# Maturing a Nanobody Against a Pterin Dehydratase, Swap by Swap

## The starting design and how it sits

The target was 4a-hydroxytetrahydrobiopterin dehydratase from the bacterium Sulfobacillus, an enzyme that helps recycle the cofactor tetrahydrobiopterin. The sequence used may be one domain of it.

Target sequence: MRLSQDKVVTELQHMPGWEWVSPGAIRKEFVFADFTGSVQFVGRTVHPANAMGHHPDIDIRYNRVLITLTTHDEGGVTAKDLELAQKLDLLE

The binder was a nanobody, a single antibody domain that reaches its target mainly through three loops, CDR1, CDR2 and CDR3. Residues in both chains are numbered sequentially along the sequences shown.

Starting binder sequence: EVQLQASGGGLVQAGGSLRLSCAASGSLPSNYIMAWYRQSPGKERELVAKSRNKYALYADSVKGRFTISNDAAKNTVDLQMNSLKPEDTAVYYCNASWIYKSGNNPTKIRVWGQGTQVTVSS

Structure prediction before any mutation:
């Protein structure tokens, strides 16, 4: 179920680095020492994403990984996006 | 200053259970991650489990046997260890970490507790 922007922004206050992106996604940039770190981080995301049946959009640029989460079927952010975001923070 | 105190270690027979507890004193920011690490003699310290809020991540060697749990009201993190094996013998350390952000430059802060010995006999 799609969450309102106000609800999402409230939840983001305890999710450092995650930002609301119009019209309905959340996004965070993860920074590593080098490209190896970036790719290894992306590899670590596979299991939690598959386990939830919910997957991020991933943009790798050298030592930076931009993660965007949205629920395409709902056209916005859902509790699954917030849950996966917090699991990904544990992988950093 | 944050200080961590681990407790609950001891001697137990293989197949038994123990529950470790780690209590934090001082002020923790809301974004902290609590973790348990362990170190056997002659080996590197390794991650056992870490969690924030209701989410957790476990080392493969302990999945299904160990459960990490937080109590944010008490600033404690517990590690329930079931089906213990001799290879689980180690000193267990709790750890707290968080991101401190001043301007655009985040810094990761880490605090370590004193270890507690867990010994699993055959």
């Amino acid at each position: 179920m799609r969450l309102s922007q106000d609800k999402v922004v409230t939840e983001l206050q305890h999710m450092p680095g995650w930002e609301w992106v119009s019209p309905g996604a959340i996004r965070k940039e993860f920074v590593f020492a080098d490209f190896t770190g970036s790719v290894q981080f992306v590899g670590r995301t596979v299991h939690p994403a598959n386990a939830m049946g919910h997957h991020p959009d991933i943009d790798i640029r050298y030592n930076r990984v931009l993660i965007t989460l949205t629920t395409h079927d709902e056209g916005g952010v859902t509790a699954k996006d917030l849950e996966l975001a917090q699991k990904l923070d544990l992988l950093e | 200053e944050v200080q961590l105190q681990a407790s609950g270690g001891g001697l137990v027979q293989a197949g038994g259970s123990l529950r470790l507890s780690c209590a934090a004193s001082g002020s923790l920011p809301s974004n902290y991650i609590m973790a348990w690490y362990r170190q056997s003699p002659g080996k590197e310290r390794e991650l056992v489990a870490k969690s924030r809020n209701k989410y957790a991540l476990y080392a493969d060697s302990v999945k299904g046997r160990f459960t990490i749990s937080n109590d944010a009201a008490k600033n404690t993190v517990d590690l329930q260890m079931n089906s213990l094996k001799p290879e689980d013998t180690a000193v267990y350390y709790c750890n707290a970490s968080w991101i401190y952000k001043s301007g655009n430059n985040p810094t990761k802060i880490r605090v370590w507790g004193q270890g507690t010995q867990v010994t699993v006999s055959s």

In the starting model, the binder leaned on the target's C-terminal helix, mostly through CDR2. The binder's Lys50 lay against the target's Leu90 and hydrogen-bonded to its backbone, Arg52 formed a salt bridge with Asp89, Tyr55 covered Glu83, Gln86 and Lys87, and Leu57 rested on Leu91. From CDR1, Ile33 added a nonpolar contact with Leu90.

Each variant below was made from the best design so far, called the template. The structures and the binding effects are all computed; plausible as they may be, none has been measured.

## The contacts around Leu90

The first variant carried one CDR1 swap, isoleucine 33 to aspartate. In the template, Ile33 sat against the target's Leu90, one nonpolar side chain on another. The swap is predicted to be deleterious, and the template was kept. The model no longer placed Asp33 with any confidence. A likely reason is that a charged side chain is a poor partner for leucine.

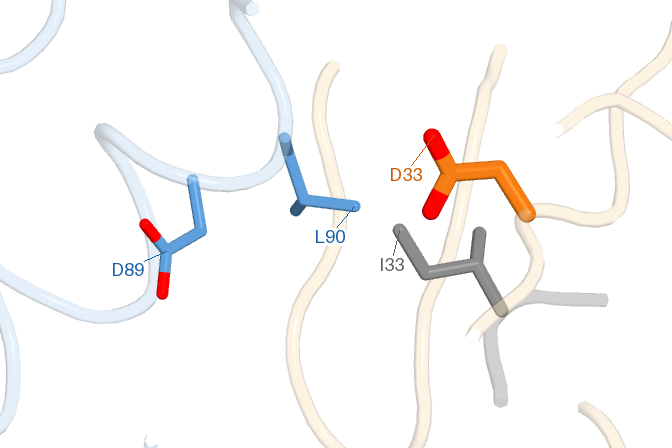
Isoleucine 33 to aspartate, with the old side chain in gray, the new one in orange and the target's Asp89 and Leu90 in blue. Dashes in these pictures mark polar contacts in a single prediction; only those that persist from model to model count as bonds in the text.

Next came arginine 52 to threonine, in CDR2. Arg52 held the salt bridge with the target's Asp89. Predicted binding is stronger with threonine, which became part of the template. The binder shifted in the model: Thr52 hydrogen-bonded to Gln86 and packed against Gln86 and Leu90. In CDR1, Ser30 gained hydrogen bonds at Gln13 and His14, and Asn31 came to rest on His14. In exchange, Ile33 left Leu90, Lys50 lost its hydrogen bond to Leu90's backbone, and Leu57 left Leu91. Perhaps the smaller, uncharged side chain let the binder settle where CDR1 could take part.

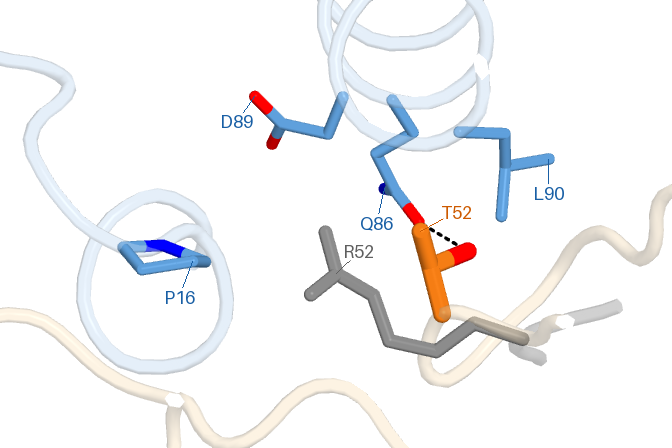
Arginine 52 to threonine, shown with the target's Pro16, Gln86, Asp89 and Leu90.

## CDR3 and the rim

The following variant changed tryptophan 98 to glycine, in CDR3. Trp98 had no lasting contact with the target. The swap is predicted to be neutral, so the template stayed as it was. Gly98 made no lasting contact either, which fits the small effect. Ser30's two hydrogen bonds disappeared from this model, at no clear predicted cost, and the contacts do not explain why.

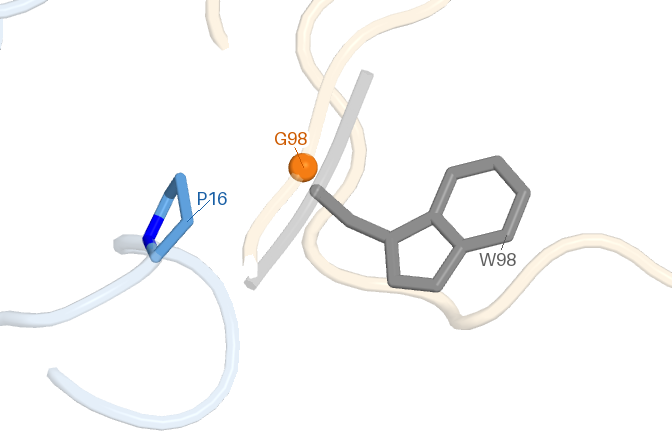
Tryptophan 98 to glycine, shown with the target's Pro16.

Two swaps were then made together: asparagine 53 to threonine in CDR2, and lysine 108 to asparagine in CDR3. Asn53 lay against the target's His14, while Lys108 formed a salt bridge with Glu92. The pair is predicted to be strongly deleterious, and the template was retained. Neither new residue could be placed reliably. Asparagine carries no charge and so cannot replace the salt bridge, a plausible part of the loss, but the two swaps were never tested apart.

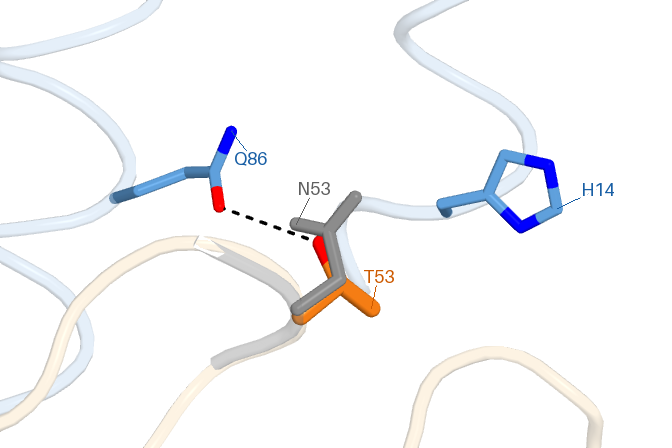
Asparagine 53 to threonine, shown with the target's His14 and Gln86.

## The middle of CDR2

Another pair joined threonine 52 to isoleucine with tyrosine 55 to lysine. Thr52 hydrogen-bonded to the target's Gln86 and touched Leu90; Tyr55 spread over Glu83, Gln86 and Lys87. Predicted binding is far weaker, and the template did not change. The model gave no dependable position for either residue. Isoleucine's side chain cannot hydrogen-bond and lysine has no aromatic ring, so either swap, or both, may be to blame.

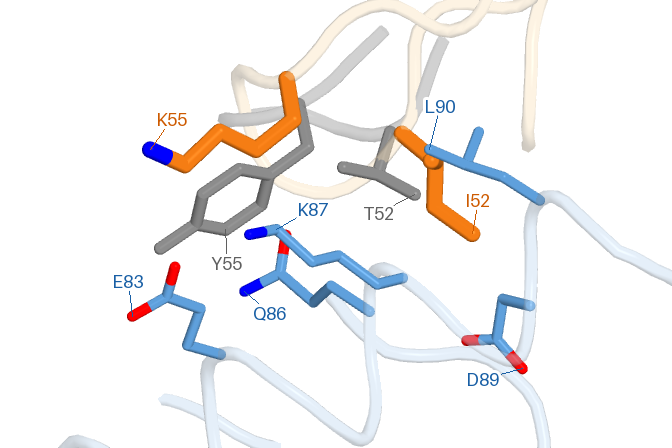
Tyrosine 55 to lysine and threonine 52 to isoleucine, laid onto the earlier design's pose, with the target's Glu83, Gln86, Lys87, Asp89 and Leu90.

## CDR1 beside Gln13 and His14

The next variant combined serine 30 to leucine in CDR1 with leucine 57 to asparagine in CDR2. Ser30's side chain hydrogen-bonded to the backbone of the target's Gln13, and its own backbone bonded to His14. Leu57 lay on Leu90. The modelled interface improves, and both swaps entered the template. Leu30 gave up the hydrogen bonds and packed on Gln13 and His14 instead, Asn57 kept the contact with Leu90, and the backbone of Lys54 gained a hydrogen bond to Gln86. Leucine's larger nonpolar surface may have helped at position 30, though the pair leaves the credit undivided.

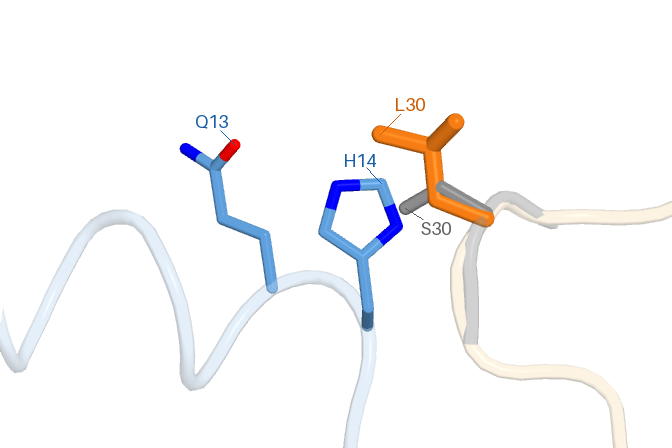
Serine 30 to leucine, shown with the target's Gln13 and His14.

Position 52 came up again, with threonine 52 to arginine alongside asparagine 104 to aspartate in CDR3. Thr52 still bonded to the target's Gln86 and packed on Leu90, while Asn104 had no lasting contact. This pair is predicted to be highly deleterious, and the template held. Neither residue was confidently placed. Arginine's size and charge may suit this pose badly, but a contribution from Asp104 cannot be excluded.

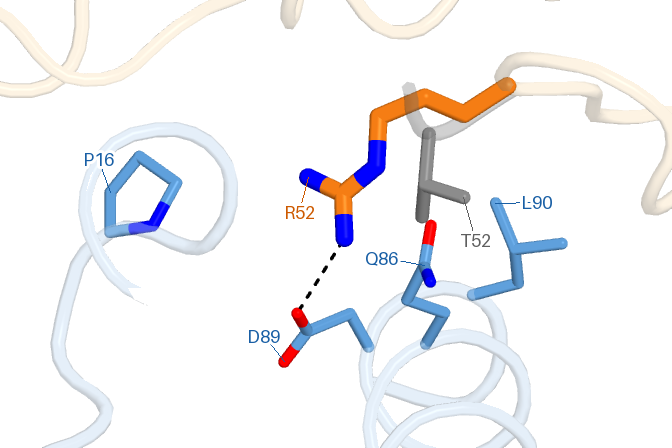
Threonine 52 to arginine, shown with the target's Pro16, Gln86, Asp89 and Leu90.

Two CDR2 swaps followed: tyrosine 55 to asparagine and asparagine 57 to glycine. Tyr55 covered the target's Glu83, Gln86 and Lys87, and Asn57 touched Leu90. The modelled interface deteriorates sharply, and the template was unchanged. No reliable placement emerged for either position. Asparagine lacks tyrosine's broad ring and glycine has no side chain to offer Leu90; the model does not say which loss mattered more.

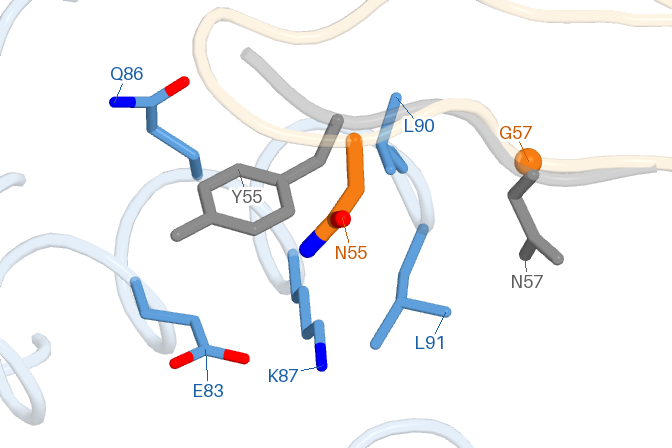
Tyrosine 55 to asparagine and asparagine 57 to glycine, laid onto the earlier design's pose, with the target's Glu83, Gln86, Lys87, Leu90 and Leu91.

A single CDR1 swap, asparagine 31 to isoleucine, was next. Asn31 rested on the target's His14 and Pro16. Predicted binding is much weaker, so the template kept its asparagine. Ile31 had no trustworthy position in the model. Its bulkier, branched side chain may simply have fitted poorly.

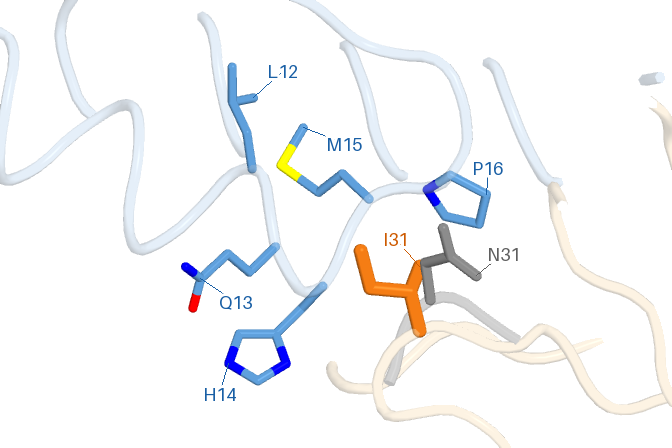
Asparagine 31 to isoleucine, shown with the target's Leu12, Gln13, His14, Met15 and Pro16.

## The CDR2 stem and its neighbours

Threonine 52 to glutamine tested the same CDR2 position alone. Thr52 was still bonded to the target's Gln86 and packed against Gln86 and Leu90. The swap is predicted to be strongly deleterious, and the template remained. The binder took up a different pose, in which Gln52 touched Pro16 and its former contacts were gone. Since glutamine is also polar and uncharged, its greater length is the likelier problem.

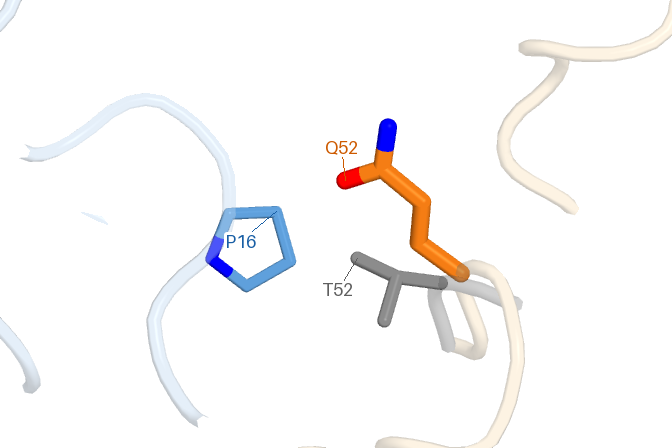
Threonine 52 to glutamine, with the old binder laid onto the new pose, beside the target's Pro16.

One residue earlier, serine 51 was changed to glutamate. Ser51 made only a marginal contact with the target's Leu90. Even so, predicted binding is far weaker, and the template stood. The model could not settle Glu51. A larger, negatively charged side chain probably sits badly beside a leucine whose neighbours in sequence include the acidic Asp89.

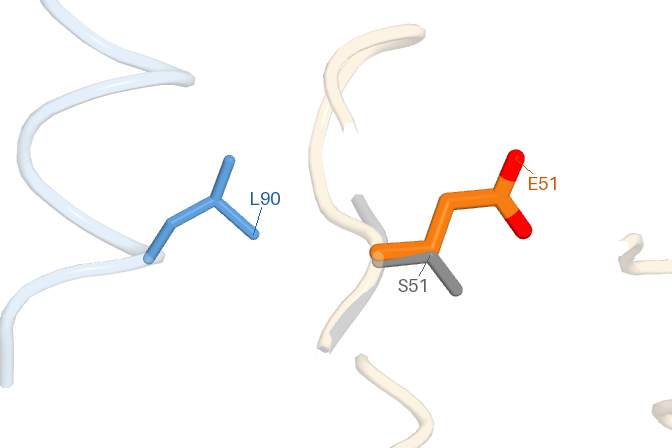
Serine 51 to glutamate, laid onto the earlier design's pose, with the target's Leu90.

The next variant paired isoleucine 33 to valine with tyrosine 55 to glutamate. By now Ile33 lay against the target's Pro16 and Asp89, and Tyr55 still covered Glu83, Gln86 and Lys87. The pair is predicted to be severely deleterious, and neither swap was kept. Both residues lacked a dependable position. Glutamate would bring a negative charge towards Glu83, which makes it the stronger suspect, although valine's share was not isolated.

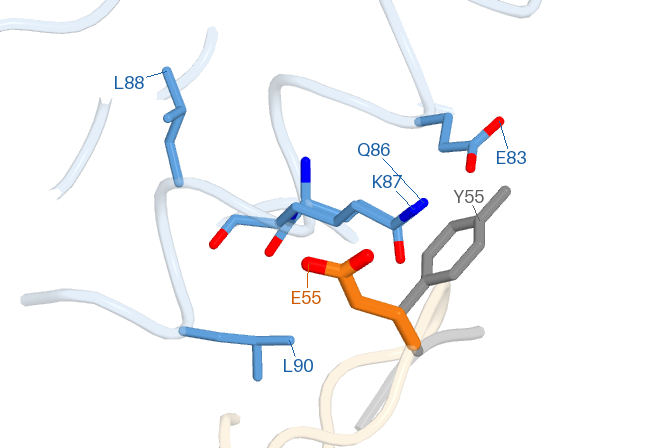
Tyrosine 55 to glutamate, laid onto the earlier design's pose, with the target's Glu83, Gln86, Lys87, Leu88 and Leu90.

Tyrosine 55 to serine was then combined with isoleucine 99 to histidine in CDR3. Tyr55 held the same three target residues, and Ile99 packed on Pro16. The modelled interface deteriorates greatly, leaving the template in place. Neither new side chain was convincingly located. Serine is too small to replace tyrosine's contact surface, but the histidine may also have contributed.

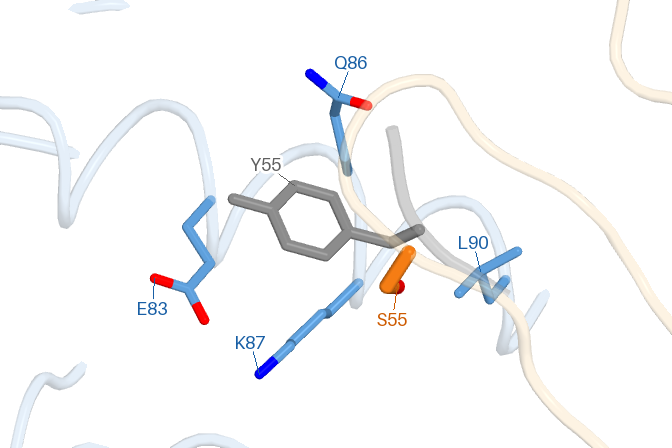
Tyrosine 55 to serine, laid onto the earlier design's pose, with the target's Glu83, Gln86, Lys87 and Leu90.

Lysine 50 to arginine changed one positive residue for another. Lys50 packed on the target's Leu90, and its side chain hydrogen-bonded to the backbone of Glu92. Predicted binding is far weaker, and lysine stayed in the template. Arg50 was not placed with confidence. Because the charge was preserved, the difference more likely lies in arginine's larger, differently shaped end.

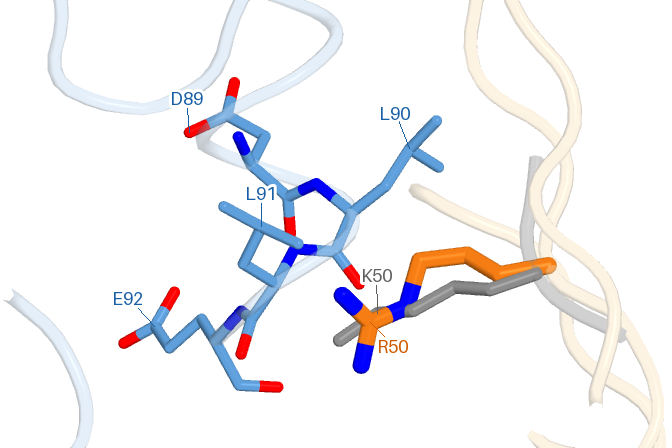
Lysine 50 to arginine, laid onto the earlier design's pose, with the target's Asp89, Leu90, Leu91 and Glu92.

## The edge between Glu11 and Pro16

Asparagine 53 to methionine and lysine 54 to histidine were tried together. Asn53 touched the target's His14; Lys54 made a salt bridge with Glu11, and its backbone hydrogen-bonded to Gln86. The pair is predicted to be deleterious, and the template was not altered. Met53 still packed on His14, and His54 kept the backbone bond and touched Gln86, but the salt bridge was gone. That loss is a reasonable explanation, though the swaps were not separated.

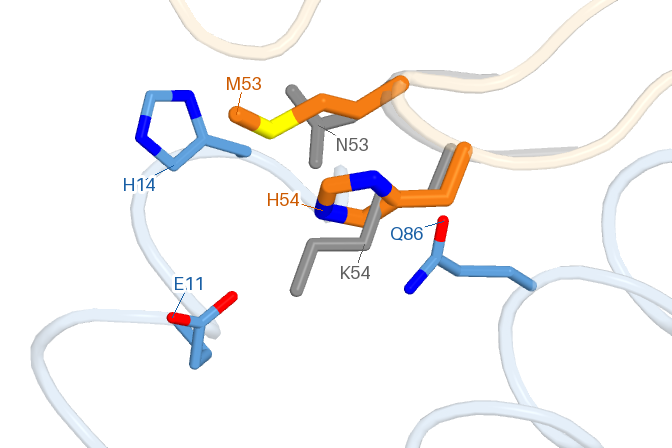
Lysine 54 to histidine and asparagine 53 to methionine, shown with the target's Glu11, His14 and Gln86.

Asparagine 31 to alanine returned to CDR1. Asn31 was resting on the target's His14 and Pro16. The swap is predicted to be beneficial, and alanine joined the template. Ala31 formed a backbone-to-backbone hydrogen bond with Gln13 and packed on His14, Met15 and Pro16. A smaller side chain may have allowed a closer approach, which would also fit the poor prediction for bulky isoleucine here.

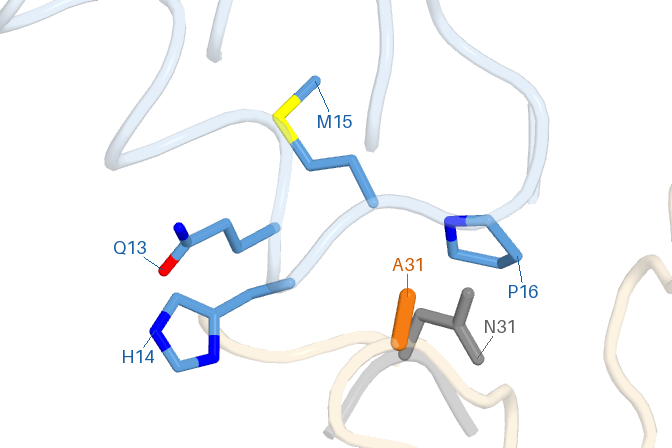
Asparagine 31 to alanine, shown with the target's Gln13, His14, Met15 and Pro16.

## The final design

This last template was the best design overall. It carried leucine 30, alanine 31, threonine 52 and asparagine 57, and its predicted binding is far stronger than that of the start. Confidence in the modelled interface is moderate.

Final binder sequence: EVQLQASGGGLVQAGGSLRLSCAASGSLPLAYIMAWYRQSPGKERELVAKSTNKYANYADSVKGRFTISNDAAKNTVDLQMNSLKPEDTAVYYCNASWIYKSGNNPTKIRVWGQGTQVTVSS

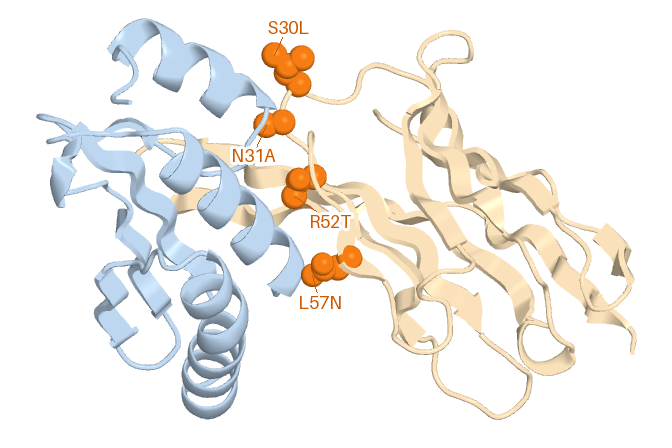
The whole final complex, with the target in pale blue, the binder in pale orange and the side chains that differ from the start as orange spheres.

## What this target wants from a binder

The predictions favor a binder that grips the C-terminal helix with CDR2 while CDR1 settles against Gln13 to Pro16. Position 52 favors a small polar residue: threonine did better than arginine, and glutamine alone did much worse. Lysine is favored at position 50, where even arginine was predicted to be costly, and glutamate is best avoided at 51.

Tyrosine 55 appears to anchor the contact with Glu83, Gln86 and Lys87. Every variant that replaced it fared far worse, but always with a second swap, so its own weight remains uncertain. In CDR1, the predictions favor a small residue at 31 and a nonpolar one at 33, where aspartate did poorly. Leucine 30 and asparagine 57 look favorable only as a pair.

The target's acidic rim suits positive charge: in the final model, Lys54 pairs with Glu11, Lys101 with Glu19 and Lys108 with Glu92. Keeping these lysines is sensible, though Lys101 was never varied, and Lys54 and Lys108 were changed only alongside other residues.